Biochemist: The target is a bacterial HMA domain-containing protein, and the binder is an antibody Fv, numbered sequentially along each chain.

Target: MHTTQRLTIPIDGLGCGGALRAEGVLSRLPGVIRAYVNPATEMGYVEYDPGQFDLSHLRSALARAGFEAGPPSIR

Starting design: VH: QVQLVQSGAEVKKPGSSVKVSCKASGYTSTYDLVNWVRQAPGQGLEWMGWIIPHNGKTYYNPKFKGRVTITADKSTSTAYMELSSLRSEDTAVYYCAREYGGPAMEYWGQGTTVTVSS VL: DIVMTQSPDSLAVSLGERATINCRSSQSFSSSSSKNALEWYQQKPGQPPKLLIYKASTRASGVPDRFSGSGSGTDFTLTISSLQAEDVAVYYCFHSGSDLFTFGGGTKVEIK

Predicted complex (target, then binder):
Amino acid sequence: MHTTQRLTIPIDGLGCGGALRAEGVLSRLPGVIRAYVNPATEMGYVEYDPGQFDLSHLRSALARAGFEAGPPSIR
Amino acid sequence: QVQLVQSGAEVKKPGSSVKVSCKASGYTSTYDLVNWVRQAPGQGLEWMGWIIPHNGKTYYNPKFKGRVTITADKSTSTAYMELSSLRSEDTAVYYCAREYGGPAMEYWGQGTTVTVSS
Amino acid sequence: DIVMTQSPDSLAVSLGERATINCRSSQSFSSSSSKNALEWYQQKPGQPPKLLIYKASTRASGVPDRFSGSGSGTDFTLTISSLQAEDVAVYYCFHSGSDLFTFGGGTKVEIK
Repeated sequence: MHTTQRLTIPIDGLGCGGALRAEGVLSRLPGVIRAYVNPATEMGYVEYDPGQFDLSHLRSALARAGFEAGPPSIR
Repeated sequence: QVQLVQSGAEVKKPGSSVKVSCKASGYTSTYDLVNWVRQAPGQGLEWMGWIIPHNGKTYYNPKFKGRVTITADKSTSTAYMELSSLRSEDTAVYYCAREYGGPAMEYWGQGTTVTVSS
Repeated sequence: DIVMTQSPDSLAVSLGERATINCRSSQSFSSSSSKNALEWYQQKPGQPPKLLIYKASTRASGVPDRFSGSGSGTDFTLTISSLQAEDVAVYYCFHSGSDLFTFGGGTKVEIK
């Protein structure tokens, strides 16, 4: 049984180099296994351990880094 | 599960247009990127463009710039690809392919054969 | 523009032997997100493609362990560790780490 989950999240305000910075923010969050931010689509993709990852802090972490994010969609 | 069902086969004359639909059923999100991919007989796969249904943003392969239009109807979970000014080399199977919470095309439609007869 | 070059164009491998397919991009991607934005798709005759590997090395759900992906940046490899009869197909790499999403030309795998 998989203990990992994944989500997508739209991220505004990426600009030059923003995808790398946003990806770094996501990757350092507790419970995140892999993170990817596509600069062309401006979508973030996060694979995470739900036992360690606190979804409620996702958008605030991005906001503290200067990004504006929509609500995540979980699978 | 998610299932993508595409509209039926089409036979078109050169210079006309075709519009292929791709309806998703099951658990989907308007964040799921929808790609359109075609394959001419005996040839490889060719990416045409994508749409994000959530905001309607699109990006097209420059090879098709000006001839392809991709749209989405969020209320029916249906994406559309329209290819105009058809030529015989546009004869192909056209696929829609959709993300499912990850950055890859996890679900594919059955394909729609478009034949452009000269 | 990114060109994805697959080699070989076709490959004949005995049942149970290892098949190796290469994919090289025309551009080097240095970021961790972009360098791993490579997927492998399997297509059998008369069927739509099926996702095998994403992010260069992550197997999609339900894909047998004999399929593995490796590489980063410009050079990527799909390996089938022990070829089965049902693995006869055309394999495509696909890169989505930039504005232009691009398929490789495909590699046909056959039983020798």

How does it sit?

Structural biologist: Mostly against the target's strands. Heavy-chain Y31 lies among target P10, M43 and P72, heavy-chain W50 covers target A40 and T41, and the light chain meets target Y36. All structures and binding outcomes here are computed, and none has been measured.

Biochemist: Heavy-chain Y27 touches target I74 and R75, and heavy-chain W50 rests on A40 and T41. Should I expect Y27Q with W50E to leave binding intact, or change it?

Structural biologist: Change it for the worse, by prediction, with no reliable pose. Trading two aromatic rings for polar groups probably costs packing, though I can't separate their effects.

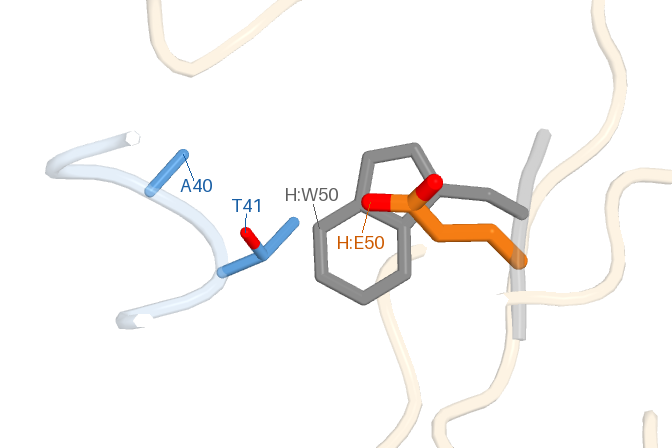
Heavy-chain W50E beside target A40 and T41, with the old side chain gray, the new one orange and target residues blue. These views use one predicted model apiece and draw its polar contacts as dashes; the text goes by what most predictions agree on, which may be fewer bonds.

Biochemist: Heavy-chain I52 packs against target T41 and M43, while light-chain Y54 grazes R6 and E47. Would I52H with Y54N disrupt binding?

Structural biologist: Yes, predicted binding weakens and the placement becomes uncertain. Polar histidine may suit the methionine less than isoleucine does, but the lost tyrosine could also matter.

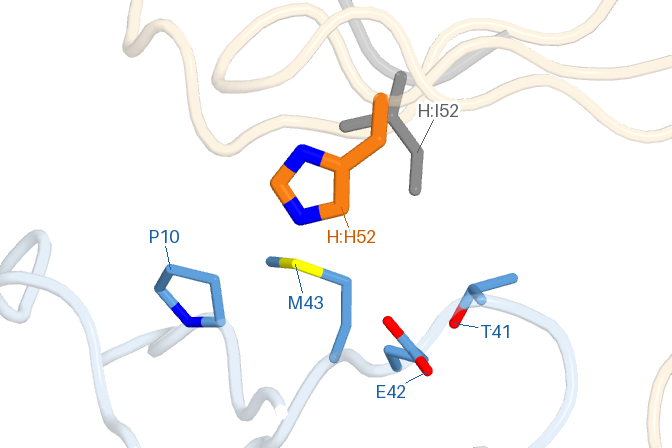
Heavy-chain I52H with target P10, T41, E42 and M43.

Biochemist: Heavy-chain G102 just brushes target R6 and Y45. Would G102S outcompete the parent sequence?

Structural biologist: No, it is predicted to lose, and it has no dependable pose to explain why. Perhaps serine adds a hydroxyl with no partner and little useful packing.

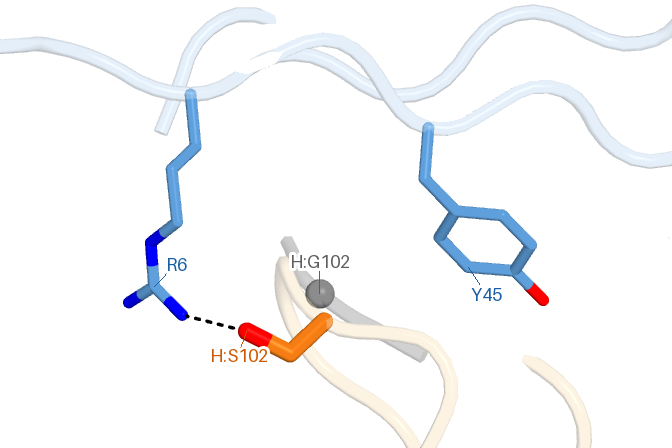
Heavy-chain G102S with target R6 and Y45.

Biochemist: Heavy-chain G101 skims target R6, L7, T8, Y45 and R75, and light-chain S33 leans on Y36. What should I expect from G101Y with S33L?

Structural biologist: A large predicted change for the worse. The model can't place this mutant convincingly. Both side chains grow, but which causes trouble is unclear.

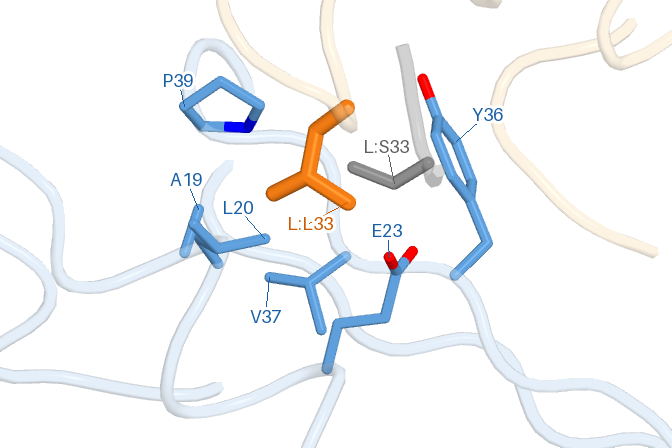
Light-chain S33L with target A19, L20, E23, Y36, V37 and P39.

Biochemist: Would heavy-chain G101K alone, at that same lightly touching glycine, disrupt binding?

Structural biologist: Yes, severely, in the prediction. Without a trustworthy pose I can only infer that a positive charge is unwelcome between target R6 and R75.

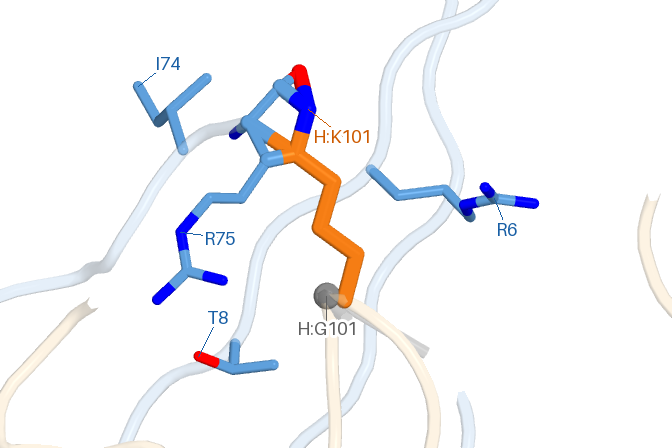
Heavy-chain G101K with target R6, T8, I74 and R75.

Biochemist: Heavy-chain Y100 packs against target R75 and hydrogen-bonds to R6 through its backbone. Light-chain Y54 is at the fringe of R6 and E47. Would Y100I with Y54P outcompete the parent sequence?

Structural biologist: No, it would plausibly lose, and its modelled position is unsettled. Isoleucine lacks a flat ring to lay against arginine, and proline may distort the light-chain framework.

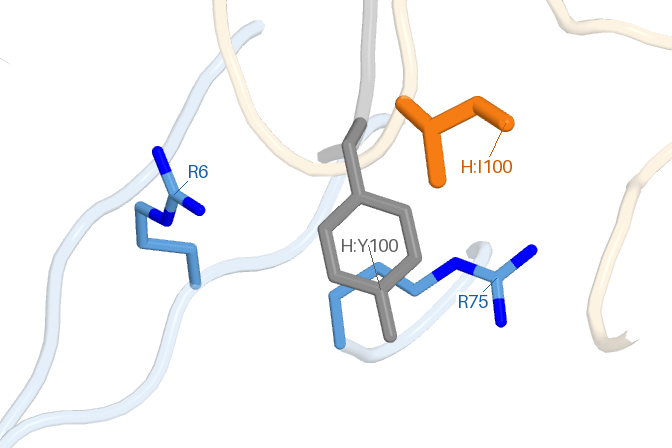
Heavy-chain Y100I with target R6 and R75.

Biochemist: Heavy-chain E99 touches and hydrogen-bonds to target Y45, and light-chain S33 contacts Y36. Should E99R with S33D leave binding intact, or change it?

Structural biologist: Change it for the worse, the model says, with no clear pose. Arginine would remove a hydrogen-bond acceptor, while aspartate might repel nearby target E23.

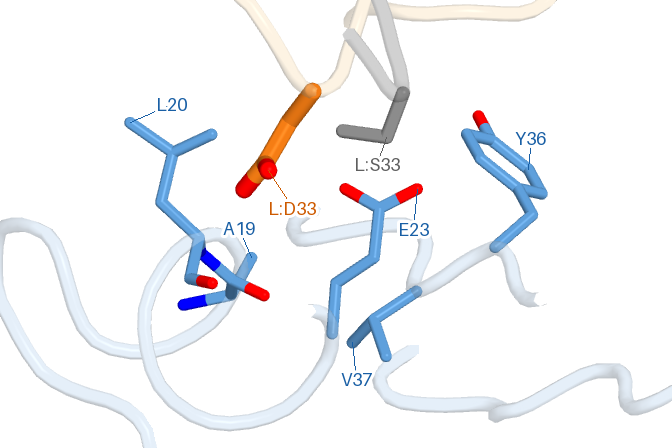
Light-chain S33D, laid onto the parent's pose, with target A19, L20, E23, Y36 and V37.

Biochemist: Light-chain A37 sits against target Y36, and light-chain K55 only grazes R34, A35 and Y36. Would A37V with K55Y disrupt binding?

Structural biologist: No, predicted binding improves greatly, and this becomes the parent sequence. V37 keeps the Y36 contact, and Y55 packs against R34 and Y36. Light-chain T58 and S98 gain hydrogen bonds to target R34 and N38, though heavy-chain Y31 loses some contacts. A ring probably suits the arginine better than another positive charge, but valine may share the credit.

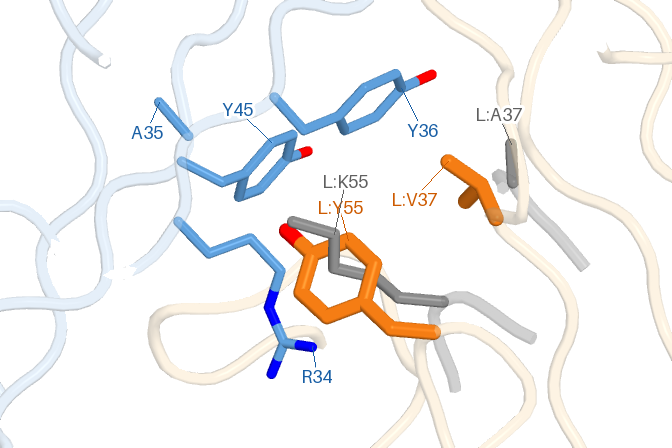
Light-chain K55Y and A37V with target R34, A35, Y36 and Y45.

Biochemist: Heavy-chain G101 still skims the target around R6 and Y45, and light-chain G97 brushes Y36 and N38. Would G101F with G97F outcompete the new parent sequence?

Structural biologist: Plausibly not. Their predicted binding is about even, so the parent stays. F101 packs broadly, including against target R6, Y45 and R75, so a ring can fit here. F97 contacts Y36 and makes backbone hydrogen bonds to Y36 and N38. However, heavy-chain Y100 loses its hydrogen bond to R6 and heavy-chain E106 its salt bridge there, which may cancel the gains.

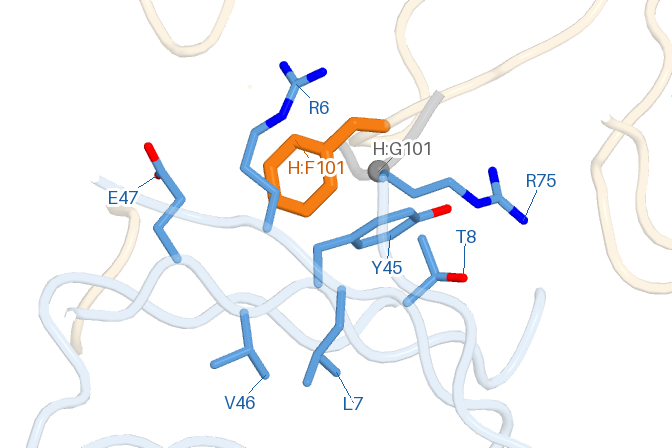
Heavy-chain G101F with target R6, L7, T8, Y45, V46, E47 and R75.

Biochemist: Heavy-chain V34 has no steady target contact, and light-chain Y55 lies against R34 and Y36. What should I expect from V34I with Y55K?

Structural biologist: Much weaker predicted binding. I34 stays off the target. K55 forms a salt bridge with target E47, but sits close to positive R34 and gives up the packing on Y36. The hydrogen bonds from light-chain T58 and S98 also go. That points toward the lysine, although it isn't changed alone.

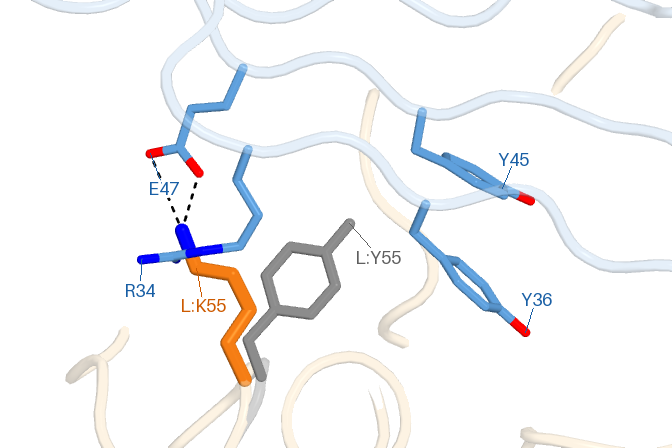
Light-chain Y55K with target R34, Y36, Y45 and E47.

Biochemist: Heavy-chain P103 nestles against target Y36 and Y45. Light-chain S33 touches Y36 and now hydrogen-bonds to E23. Would P103K with S33N disrupt binding?

Structural biologist: Yes, the predicted loss is large and the pose is unreliable. Flexible, charged lysine is probably a poor substitute for a compact ring against two tyrosines, and asparagine may upset the E23 bond.

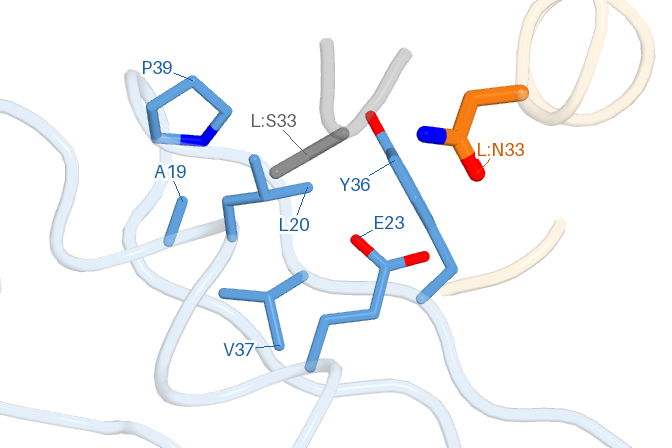
Light-chain S33N, laid onto the parent's pose, with target A19, L20, E23, Y36, V37 and P39.

Biochemist: Heavy-chain W50 rests on target T41, and the backbone of light-chain S98 hydrogen-bonds to N38. Would W50F with S98Y outcompete the parent sequence?

Structural biologist: No, it is expected to lose. Yet F50 still touches T41, while Y98 keeps the N38 bond, adds one to Y36 and packs against L20, Y36 and P39. The contacts don't explain the loss.

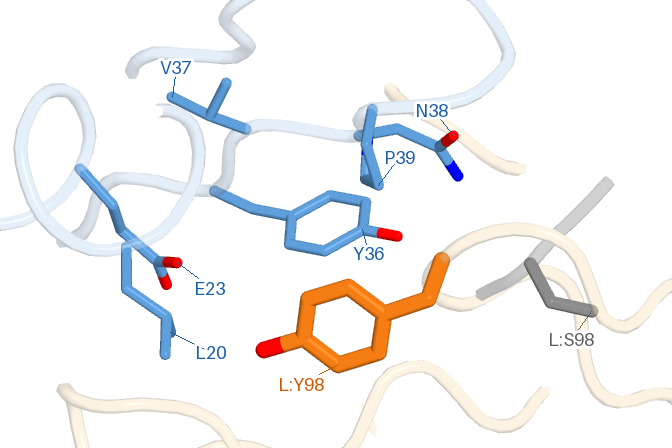
Light-chain S98Y with target L20, E23, Y36, V37, N38 and P39.

Biochemist: Heavy-chain S29 lightly touches target S73 and R75, and light-chain Y55 covers R34 and Y36. Should S29F with Y55K leave binding intact, or change it?

Structural biologist: Change it, far for the worse, with no credible modelled pose. Both mutants that restore this lysine fare badly, suggesting the tyrosine matters. The phenylalanine's own effect is unknown.

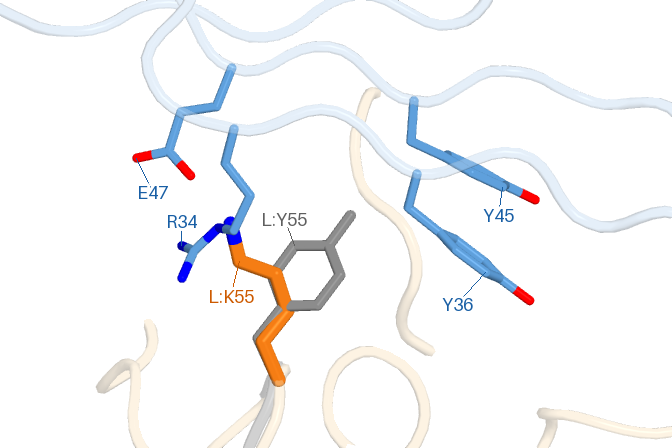
Light-chain Y55K, laid onto the parent's pose, with target R34, Y36, Y45 and E47.

Biochemist: In this parent, heavy-chain G102 grazes target T8 and Y45, and light-chain G97 grazes Y36 and N38. Would G102L with G97A disrupt binding?

Structural biologist: No, it enhances predicted binding, and both mutations join the parent sequence. L102 packs against target R6 and E47, while A97 makes only light contact. Heavy-chain Y27 loses its hydrogen bond to target I74. Leucine may cover the aliphatic stems of those charged residues as serine cannot, though alanine could help by stiffening its loop.

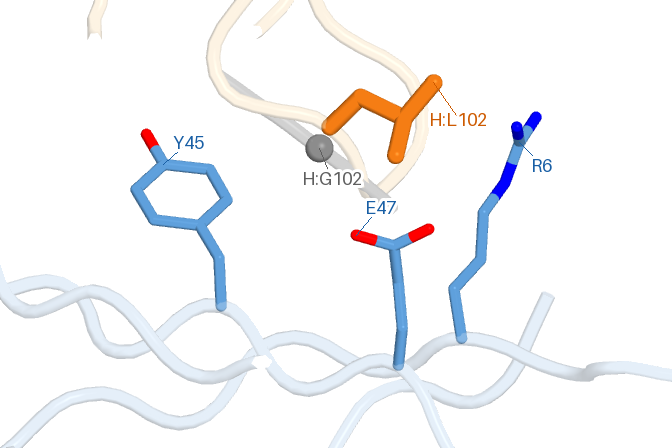
Heavy-chain G102L with target R6, Y45 and E47.

Biochemist: Heavy-chain H54 makes no lasting contact with the target. Would H54Y outcompete the parent sequence?

Structural biologist: Yes, it is predicted to win, and it becomes the parent. The tyrosine reaches target P10, and aromatic rings pack well against proline, which likely explains the gain. Heavy-chain Y27 and Y31 also recover hydrogen bonds to the backbone of target I74 and P71.

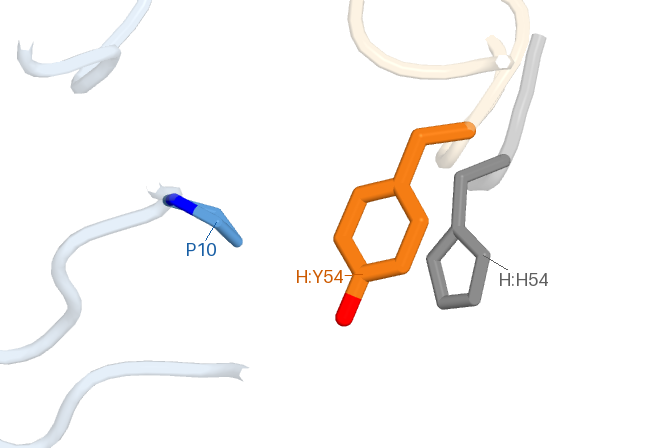
Heavy-chain H54Y with target P10.

Biochemist: Light-chain K35 also lacks a steady target contact. Should I expect K35A to leave binding intact, or change it?

Structural biologist: Leave it about intact, by prediction, so the parent is retained. Alanine merely brushes target Y36, and there is apparently little to gain or lose.

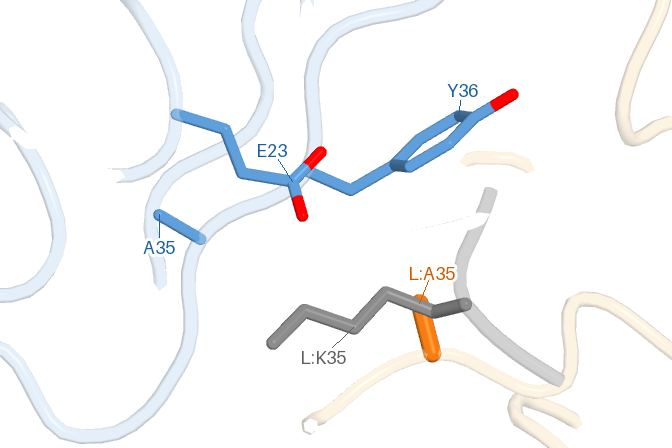
Light-chain K35A with target E23, A35 and Y36.

Biochemist: Which design comes out best overall?

Structural biologist: The one with heavy-chain H54Y and G102L and light-chain A37V, K55Y and G97A. Its interface is confidently modelled, and its predicted binding is far better than the start's.

Final design: VH: QVQLVQSGAEVKKPGSSVKVSCKASGYTSTYDLVNWVRQAPGQGLEWMGWIIPYNGKTYYNPKFKGRVTITADKSTSTAYMELSSLRSEDTAVYYCAREYGLPAMEYWGQGTTVTVSS VL: DIVMTQSPDSLAVSLGERATINCRSSQSFSSSSSKNVLEWYQQKPGQPPKLLIYYASTRASGVPDRFSGSGSGTDFTLTISSLQAEDVAVYYCFHSASDLFTFGGGTKVEIK

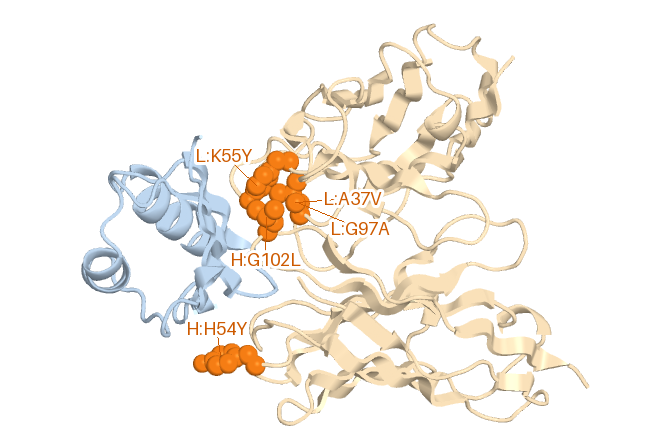
The whole final complex, with the target pale blue, the binder pale orange and side chains that differ from the start as orange spheres.

Biochemist: So what does this target want from a binder?

Structural biologist: The predictions favor rings and nonpolar side chains on its exposed residues. That means tyrosine at light-chain 55 against target R34 and Y36, with valine at 37 beside it. In the heavy chain, it means tyrosine at 54 on target P10, leucine at 102 against R6 and E47, and proline at 103 against Y36 and Y45.

They also favor keeping heavy-chain Y27, Y31 and Y100 along the target's C-terminal stretch, and W50 and I52 on target T41. Acidic side chains supply the polar anchors, with heavy-chain D32 pairing with target R75, E106 with R6 and E99 with Y45. Much of this evidence comes from paired mutations or modelled contacts alone, so individual contributions remain uncertain.

The predictions argue against lysine near the target's arginines, at heavy-chain 101 or light-chain 55, and against serine at heavy-chain 102. They also discourage swapping packed rings for polar groups, or adding bulk that costs existing bonds to target R6.